Scientist: The target is a DUF7344 domain-containing protein from Haloarcula, possibly just one domain of it. The site is mostly helical and mixes hydrophobic, polar and acidic side chains. The binder is an antibody Fv, numbered sequentially along each chain.

Target: MTDTTPTQEAIYGFEIFRHETRIRIVEELSSDDVPVDCATLADELPEEPSISTQSASSQEQALHHLHLPVLDKTDVITYDADALQITMFDPDRLATLIEVTQNLLQSLETGSRSDSPHNSR

Starting design: VH: EVQLVQSGAEVKKPGASVKVSCKASGYNFKLSNMHWVRQAPGQGLEWIGYIIIHSGAPTYRRKFQGRVTMTADTSTSTVYMELSSLRSEDTAVYYCARPLTIVSKGRLAYWGQGTLVTVSS VL: DVQVTQSPSSLSASVGDRVTITCRSSQSLLDALGINLLSWYLHKPGKAPQLLIYEASIRASGVPDRFSGSGSGTDFTLTISSLQPEDFATYYCQQSFGGVSTFGQGTKVEIK

Structure prediction before any mutation:
């Protein structure tokens, strides 16, 4: 928290950006009051395009074991895994991560027009 | 559910300023960006810029730099676009638009109804 | 700035025709994540623009499946497989690479 580089902040933002379920989680949390149960959040999320049969219970397991721990690591939420509750949602933190990530992507995009595989030697 | 409602038509003289409003509802206003796009009579769509609502940080197309100011009022969920030193070429329908998701660049899925600004000498 | 150029500027077609519109970018629109930052819009007089296609090929919700997008990098195509009377409109591509966005000049589709 006290010493986070723009690159490290962008990595946290990528963790959110790169996964549709995590984007949907933070959008849903922005409409909810905390605390919110993991099960309640799972019921509020749209069903994913089918890779396999998914249910609210299957979604809840993915939230509990994968998505909420990842989001907790970014400090966008606080997830109490014992209580199965999201107890804090920080929209300021989320907005900062989005901005830093977008700035980094823009920097890579503006720099990429001069690069080629042969220029690195 | 997402709705963007713009202020009414304006008639202005050259050299004046216009301030168009865009009131948002149906989503967490603070977490999204707002874009502005215009279309002059007989012309194509022209992107003006966007504002990051949470930080208040705008990005403008170079053509409008120095004449456009975008601001947001989170207490009323309203974005404003002010265009100064108006010219007859600024006669257009002005649209506010929001990206498909809070992390989308471009992909303007939600649009206001448009505001006709007429600049006549 | 990245420029996008549409072709043709206008066309006339009959109901049921297959229509193609191209959009060419002055540089690649692939971002660092391998996503093409190109969208297609439909715009009718008196209405707000409507998002049809994003990420070059993904159809927006509610858009009929006769609309499809293809291409990658610098060359992109919007296809209407069987033109309907309600498809009379002007179509725009939009690039969003590098933080500043631009629209193509538009393609007006007129139905006979």
């Amino acid at each position: 928290m006290t010493d986070t580089t723009p690159t490290q902040e962008a990595i946290y933002g990528f963790e959110i950006f790169r996964h549709e379920t995590r984007i949907r989680i933070v959008e849903e949390l922005s409409s909810d009051d905390v605390p919110v149960d993991c099960a309640t959040l799972a019921d509020e999320l749209p069903e994913e395009p089918s890779i396999s049969t998914q249910s609210a219970s299957s979604q809840e397991q993915a939230l509990h074991h994968l998505h909420l721990p990842v989001l907790d690591k970014t400090d966008v939420i606080t997830y109490d895994a014992d209580a199965l509750q999201i107890t804090m949602f920080d929209p300021d933190r989320l907005a900062t991560l989005i901005e830093v990530t977008q700035n980094l992507l823009q920097s890579l995009e503006t720099g990429s027009r001069s690069d080629s595989p042969h220029n690195s030697r | 559910e997402v709705q963007l409602v713009q202020s009414g038509a304006e008639v202005k003289k050259p050299g004046a300023s216009v301030k168009v409003s865009c009131k948002a509802s149906g989503y967490n206003f603070k977490l999204s960006n707002m874009h502005w796009v215009r279309q002059a009579p007989g012309q194509g769509l022209e992107w003006i810029g966007y504002i990051i609502i949470h930080s208040g940080a705008p990005t403008y197309r170079r053509k409008f730099q120095g004449r456009v100011t975008m601001t947001a009022d989170t207490s009323t969920s309203t974005v404003y676009m002010e265009l100064s030193s108006l010219r007859s070429e600024d006669t257009a329908v002005y649209y506010c638009a929001r990206p498909l998701t809070i992390v989308s660049k471009g992909r303007l899925a939600y649009w206001g109804q448009g505001t006709l600004v007429t600049v006549s000498s | 700035d990245v420029q996008v150029t549409q072709s043709p500027s206008s066309l006339s077609a009959s109901v049921g025709d297959r229509v193609t519109i191209t959009c060419r970018s002055s540089q690649s629109l692939l971002d660092a994540l391998g996503i093409n930052l190109l969208s297609w819009y439909l715009h009718k007089p008196g209405k707000a623009p409507q998002l049809l296609i994003y990420e070059a090929s993904i159809r927006a919700s509610g858009v009929p499946d006769r609309f499809s997008g293809s291409g990658s990098g610098t060359d992109f195509t919007l296809t209407i497989s069987s033109l309907q009377p309600e498809d009379f409109a002007t179509y725009y591509c939009q690039q969003s690479f590098g933080g500043v966005s631009t629209f193509g000049q538009g393609t007006k589709v007129e139905i006979k």

How does the starting design sit on the target?

Colleague: It has no reliable placement, so its contacts are unknown. All structures and changes in binding here are computed, not measured.

Scientist: What happens with heavy I52->M + heavy V103->L + light D31->I + light G98->S?

Colleague: These span CDR-H2, H3, L1 and L3, and together they are predicted to be damaging. Two exchange hydrophobic side chains, one removes a charge and one replaces a flexible glycine, but without a dependable pose none can be blamed.

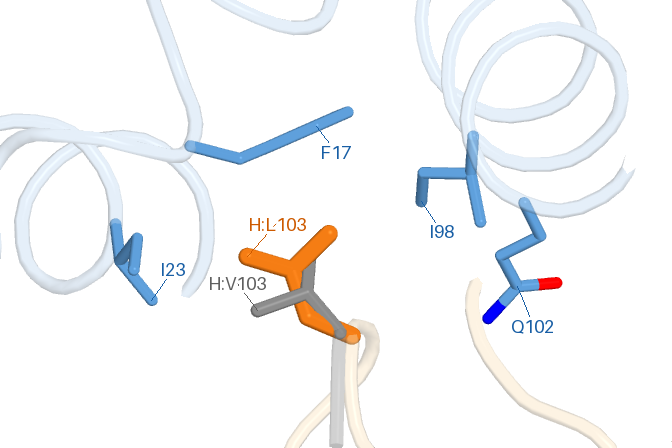
Heavy V103->L is shown with the old side chain in gray, the new one in orange, and target F17, I23, I98 and Q102 in blue. Here and below, any dashes link polar atoms that lie close in one sampled model; the text follows the consensus of the predictions, so the two can differ.

Scientist: And light G99->E alone, in CDR-L3?

Colleague: It is predicted to bind more weakly than the start. No contacts explain why, though the loop may need glycine's small size or backbone freedom.

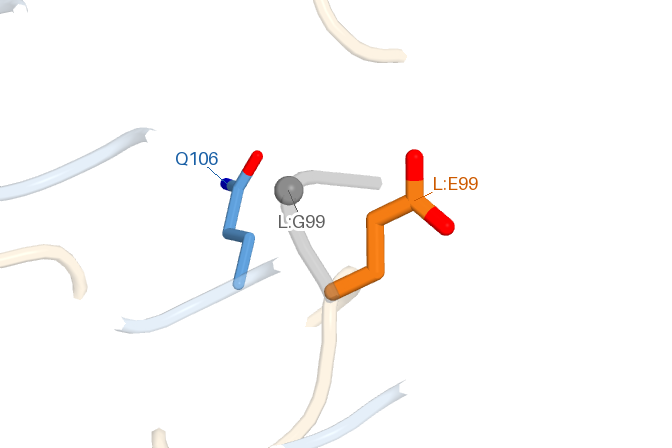
Light G99->E is shown with target Q106.

Scientist: What about light F97->L + light G99->E, both in that loop?

Colleague: The pair underperforms the start in silico. Trading an aromatic ring for leucine does not rescue the glutamate design, and the placement stays uncertain.

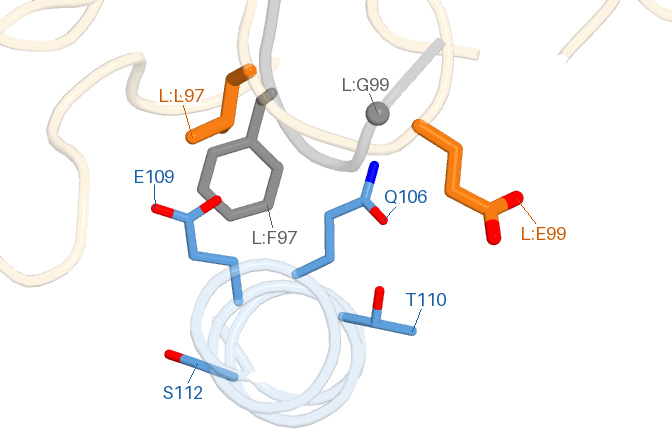
Light F97->L + light G99->E appear with target Q106, E109, T110 and S112.

Scientist: How does heavy N28->S + light G99->T fare?

Colleague: This shortens a polar side chain in CDR-H1 and puts a branched one in CDR-L3, and it is predicted to be damaging. Threonine is neutral, so losing glycine may matter more than gaining charge, though the heavy edit could also be responsible.

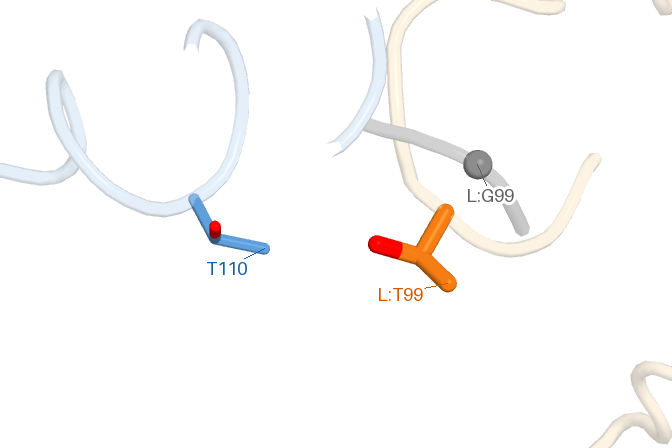
Light G99->T is shown with target T110, the old binder laid onto the new pose.

Scientist: Take heavy Y50->S + heavy S55->H + heavy I102->K + light D31->N.

Colleague: Predicted binding is weaker than the start's. CDR-H2 loses a tyrosine and CDR-H3 swaps a hydrophobic side chain for a charged one. Either might cost packing, but the pose is too uncertain to tell.

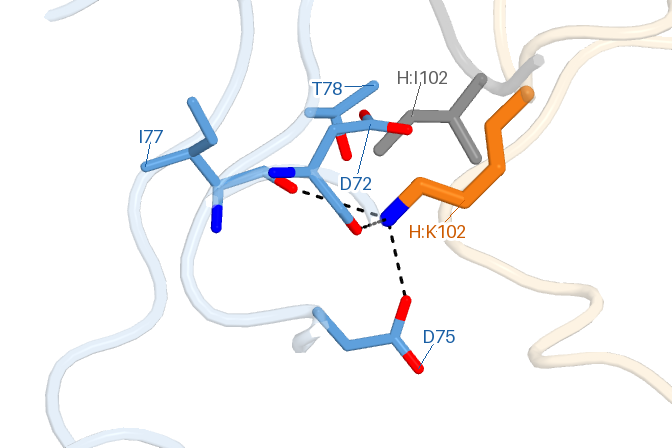
Heavy I102->K appears with target D72, D75, I77 and T78, the old binder overlaid on the new pose.

Scientist: What comes of heavy I53->T + light F97->L + light G99->E?

Colleague: This adds a more polar CDR-H2 residue to the earlier light pair, and it underperforms the start in silico. Light G99->E, unfavorable alone, is a plausible cause.

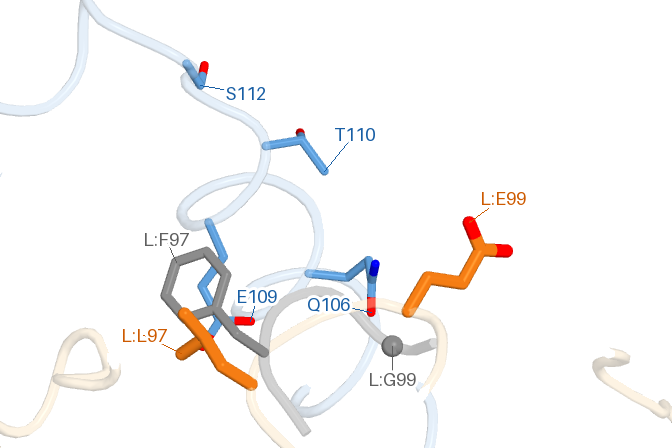
Light F97->L + light G99->E are drawn with target Q106, E109, T110 and S112.

Scientist: And heavy T101->G + light D31->N + light I58->E + light V100->L?

Colleague: That alters CDR-H3 and all three light loops, and is predicted to be damaging. Glycine might loosen CDR-H3, and glutamate might suit an acidic target poorly, but no trustworthy contacts support either idea.

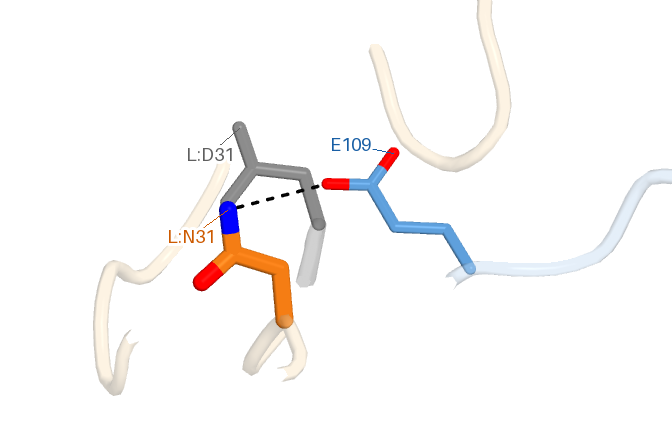
Light D31->N is shown with target E109.

Scientist: What does light D31->H + light G98->R do?

Colleague: It makes CDR-L1 and L3 more positive, and the design is predicted to bind more weakly than the start. Simply opposing the target's overall charge seems insufficient.

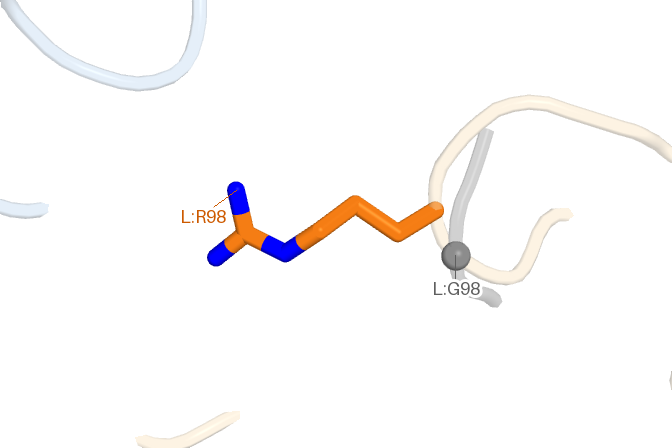
Light G98->R is shown with the old binder laid onto the new pose and no target residue close enough to draw.

Scientist: How about heavy N28->S + light G98->L?

Colleague: It underperforms in silico, leaving the start as the best design so far. Serine, arginine and leucine at light 98 all occur in losing designs. That suggests a preference for glycine, although none appears alone or in a reliable pose.

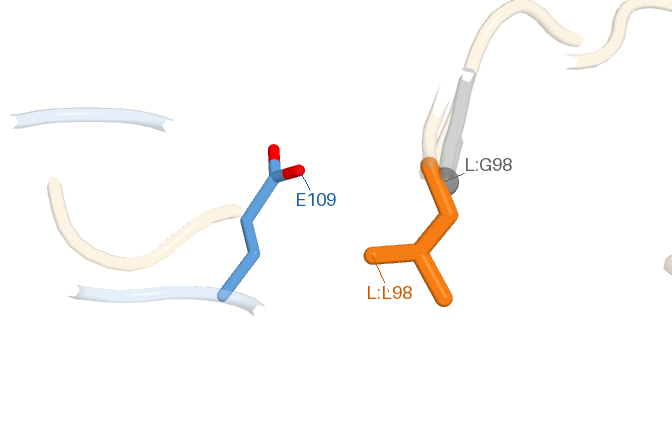
Light G98->L appears with target E109, the old binder superimposed on the new pose.

Scientist: What is the effect of heavy Y50->L + heavy A57->Y?

Colleague: This removes a tyrosine from one part of CDR-H2 and adds one at another, and is predicted to be damaging relative to the start. Both designs lacking heavy Y50 lose ground, so its ring or hydroxyl may be useful. The bulk added at heavy 57 could equally be at fault, and the unsettled pose cannot separate the two.

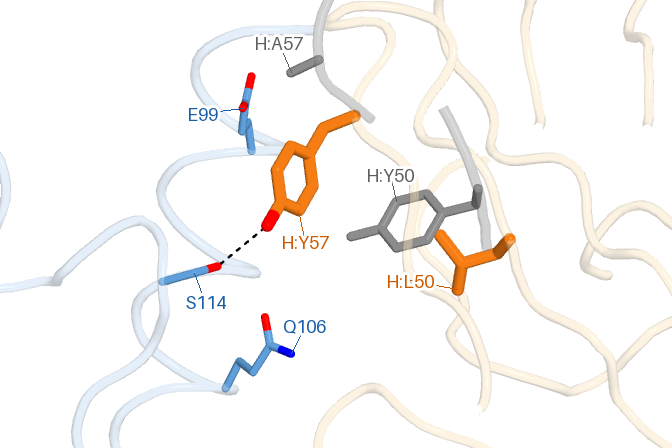
Heavy Y50->L + heavy A57->Y are shown with target E99, Q106 and S114.

Scientist: What happens with heavy I52->V + heavy K105->L + light F97->L?

Colleague: The old residues, in CDR-H2, H3 and L3, have no assignable contacts. The combination is predicted to be advantageous and becomes the best design so far.

A credible pose emerges, with heavy V52 against target E99, heavy L105 against target Q106 and light L97 against target E109. Glutamate and glutamine have nonpolar stems beneath their polar tips, and compact aliphatic side chains may fit well against them. The credit belongs to the set, and all three edits carry forward.

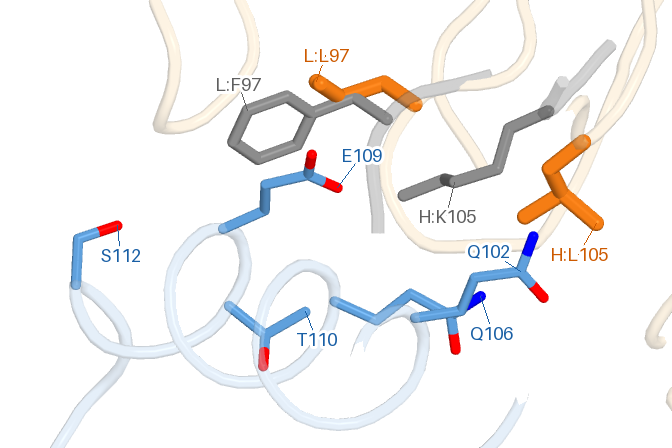
Heavy K105->L + light F97->L appear with target Q102, Q106, E109, T110 and S112.

Scientist: On that background, what does heavy S32->Y do?

Colleague: The serine, in CDR-H1, makes no consistent contact with the target. With tyrosine there, the design outperforms the best design so far in silico, and the edit is kept.

Heavy Y32 forms a hydrogen bond to target E27, and heavy N28 now rests against target S30. Both serine and tyrosine carry a hydroxyl, but the ring holds it much farther from the backbone, which probably lets it reach the glutamate. As the only edit, it can take the credit.

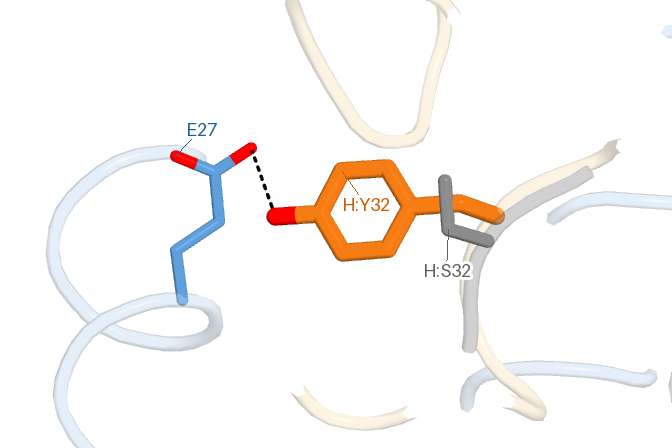
Heavy S32->Y is shown with target E27.

Scientist: How does light L37->A + light I58->K fare?

Colleague: Light L37, in CDR-L1, only grazes target E109, and light I58, in CDR-L2, has no lasting partner on the target. The new design is predicted to bind more tightly than the best design so far, so both edits stay.

Light K58 makes a salt bridge with target E20, while light A37 has no regular contact. Elsewhere in CDR-L1, light A32 gains a backbone hydrogen bond to target E109 and light L33 meets target F14, though heavy N28 loses its contact with target S30. The charge pair may help, and the smaller alanine may let CDR-L1 settle closer, but their shares cannot be separated.

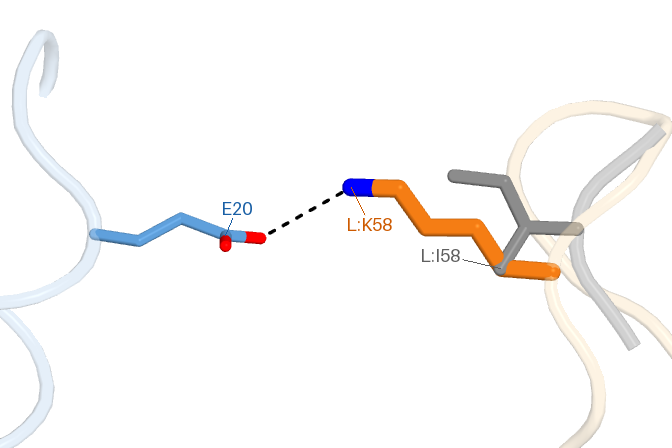
Light I58->K is drawn with target E20.

Scientist: What about heavy I53->T + light D31->N + light A32->V + light L33->Q?

Colleague: Heavy I53, in CDR-H2, has no persistent contact. In CDR-L1, light D31 lies against target E109, bringing two negative charges together. Light A32 touches target L108 and E109, with its backbone bond to the latter, and light L33 sits against target F14 and L105. The set is predicted to be advantageous, and all four edits enter the best design so far.

Light N31 keeps the contact with target E109 without the like charge. Light V32 still touches target L108 and E109, but the backbone bond is gone, light Q33 only brushes target F14 and L105, and heavy T53 gains no partner. Relief of repulsion may outweigh those losses. Light D31->N also occurs in two losing designs, however, so any benefit seems to depend on the residues that accompany it.

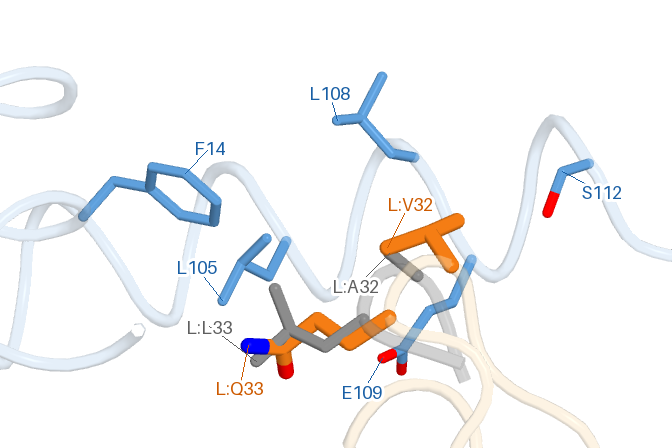
Light A32->V + light L33->Q are shown with target F14, L105, L108, E109 and S112.

Scientist: And heavy T101->Y + heavy I102->L + light L97->F + light G99->E?

Colleague: In CDR-H3, heavy T101 just reaches target E27, while heavy I102 nestles among target I23, E27, L94 and I98 and has backbone hydrogen bonds to target E27 and Q102. In CDR-L3, light L97 lies against target E109 and R113, and light G99 skims target Q106. The design is predicted to bind far more weakly than the best design so far, and none of its edits is kept.

Heavy L102 touches target F17, E27 and I98, but loses target I23, L94 and both backbone bonds. Heavy Y101 still only grazes target E27, and light F97 loses target R113. There are gains too: light E99 presses against target Q106, heavy L31 against target I98, heavy V103 against target Q102 and light Q33 against target L105. They evidently do not compensate. Isoleucine branches next to the backbone and may hold CDR-H3 in a shape that leucine does not, although the other edits could contribute, particularly light G99->E.

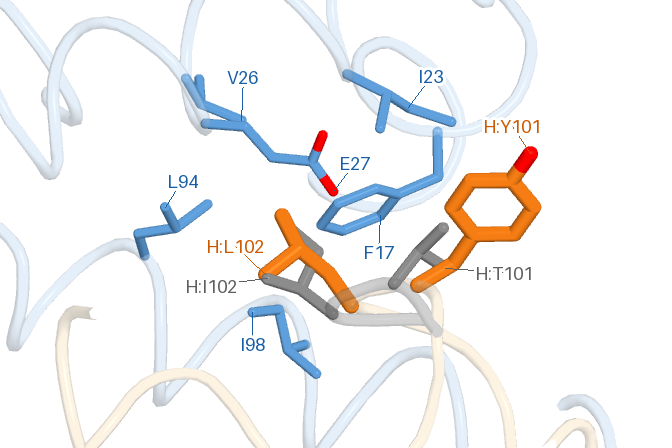
Heavy T101->Y + heavy I102->L appear with target F17, I23, V26, E27, L94 and I98.

Scientist: Which design is best overall?

Colleague: The one carrying heavy S32->Y + heavy I52->V + heavy I53->T + heavy K105->L + light D31->N + light A32->V + light L33->Q + light L37->A + light I58->K + light F97->L. It far outperforms the start in silico, with moderate confidence in the modelled interface.

Final design: VH: EVQLVQSGAEVKKPGASVKVSCKASGYNFKLYNMHWVRQAPGQGLEWIGYIVTHSGAPTYRRKFQGRVTMTADTSTSTVYMELSSLRSEDTAVYYCARPLTIVSLGRLAYWGQGTLVTVSS VL: DVQVTQSPSSLSASVGDRVTITCRSSQSLLNVQGINALSWYLHKPGKAPQLLIYEASKRASGVPDRFSGSGSGTDFTLTISSLQPEDFATYYCQQSLGGVSTFGQGTKVEIK

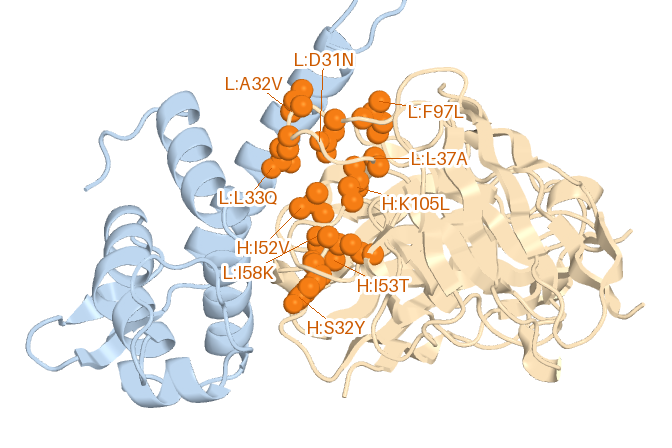
The whole final complex is shown with the target in pale blue, the binder in pale orange and the side chains that differ from the start as orange spheres.

Scientist: So what does this target want from a binder?

Colleague: The predictions favor a hydrophobic CDR-H3. Heavy I102 and V103 cover target F17, I23, L94 and I98, with backbone hydrogen bonds from heavy I102 to target E27 and Q102. Heavy L31 extends that packing over target P91, L94 and A95.

Around it, they favor aliphatic side chains against long polar ones: heavy V52 on target E99, heavy L105 on target Q106, light V32 on target E109 and neighboring L108, and light L97 on target E109 and R113. Polar partners complete the interface. Heavy K30 pairs with target D92, heavy H54 touches target D92 and A95, and the hydroxyl-bearing heavy Y50 and S55 hydrogen-bond to target Q106 and E99, respectively. Target E109 also meets neutral light N31 and has a backbone hydrogen bond with light G98. Heavy Y32 and light K58 arrive in improved designs, but their bonds are not among the final model's main contacts.

The predictions argue against replacing heavy I102 or Y50, or the glycines at light 98 and 99, though only light G99->E is unfavorable on its own evidence. They also suggest keeping negative charge away from target E109.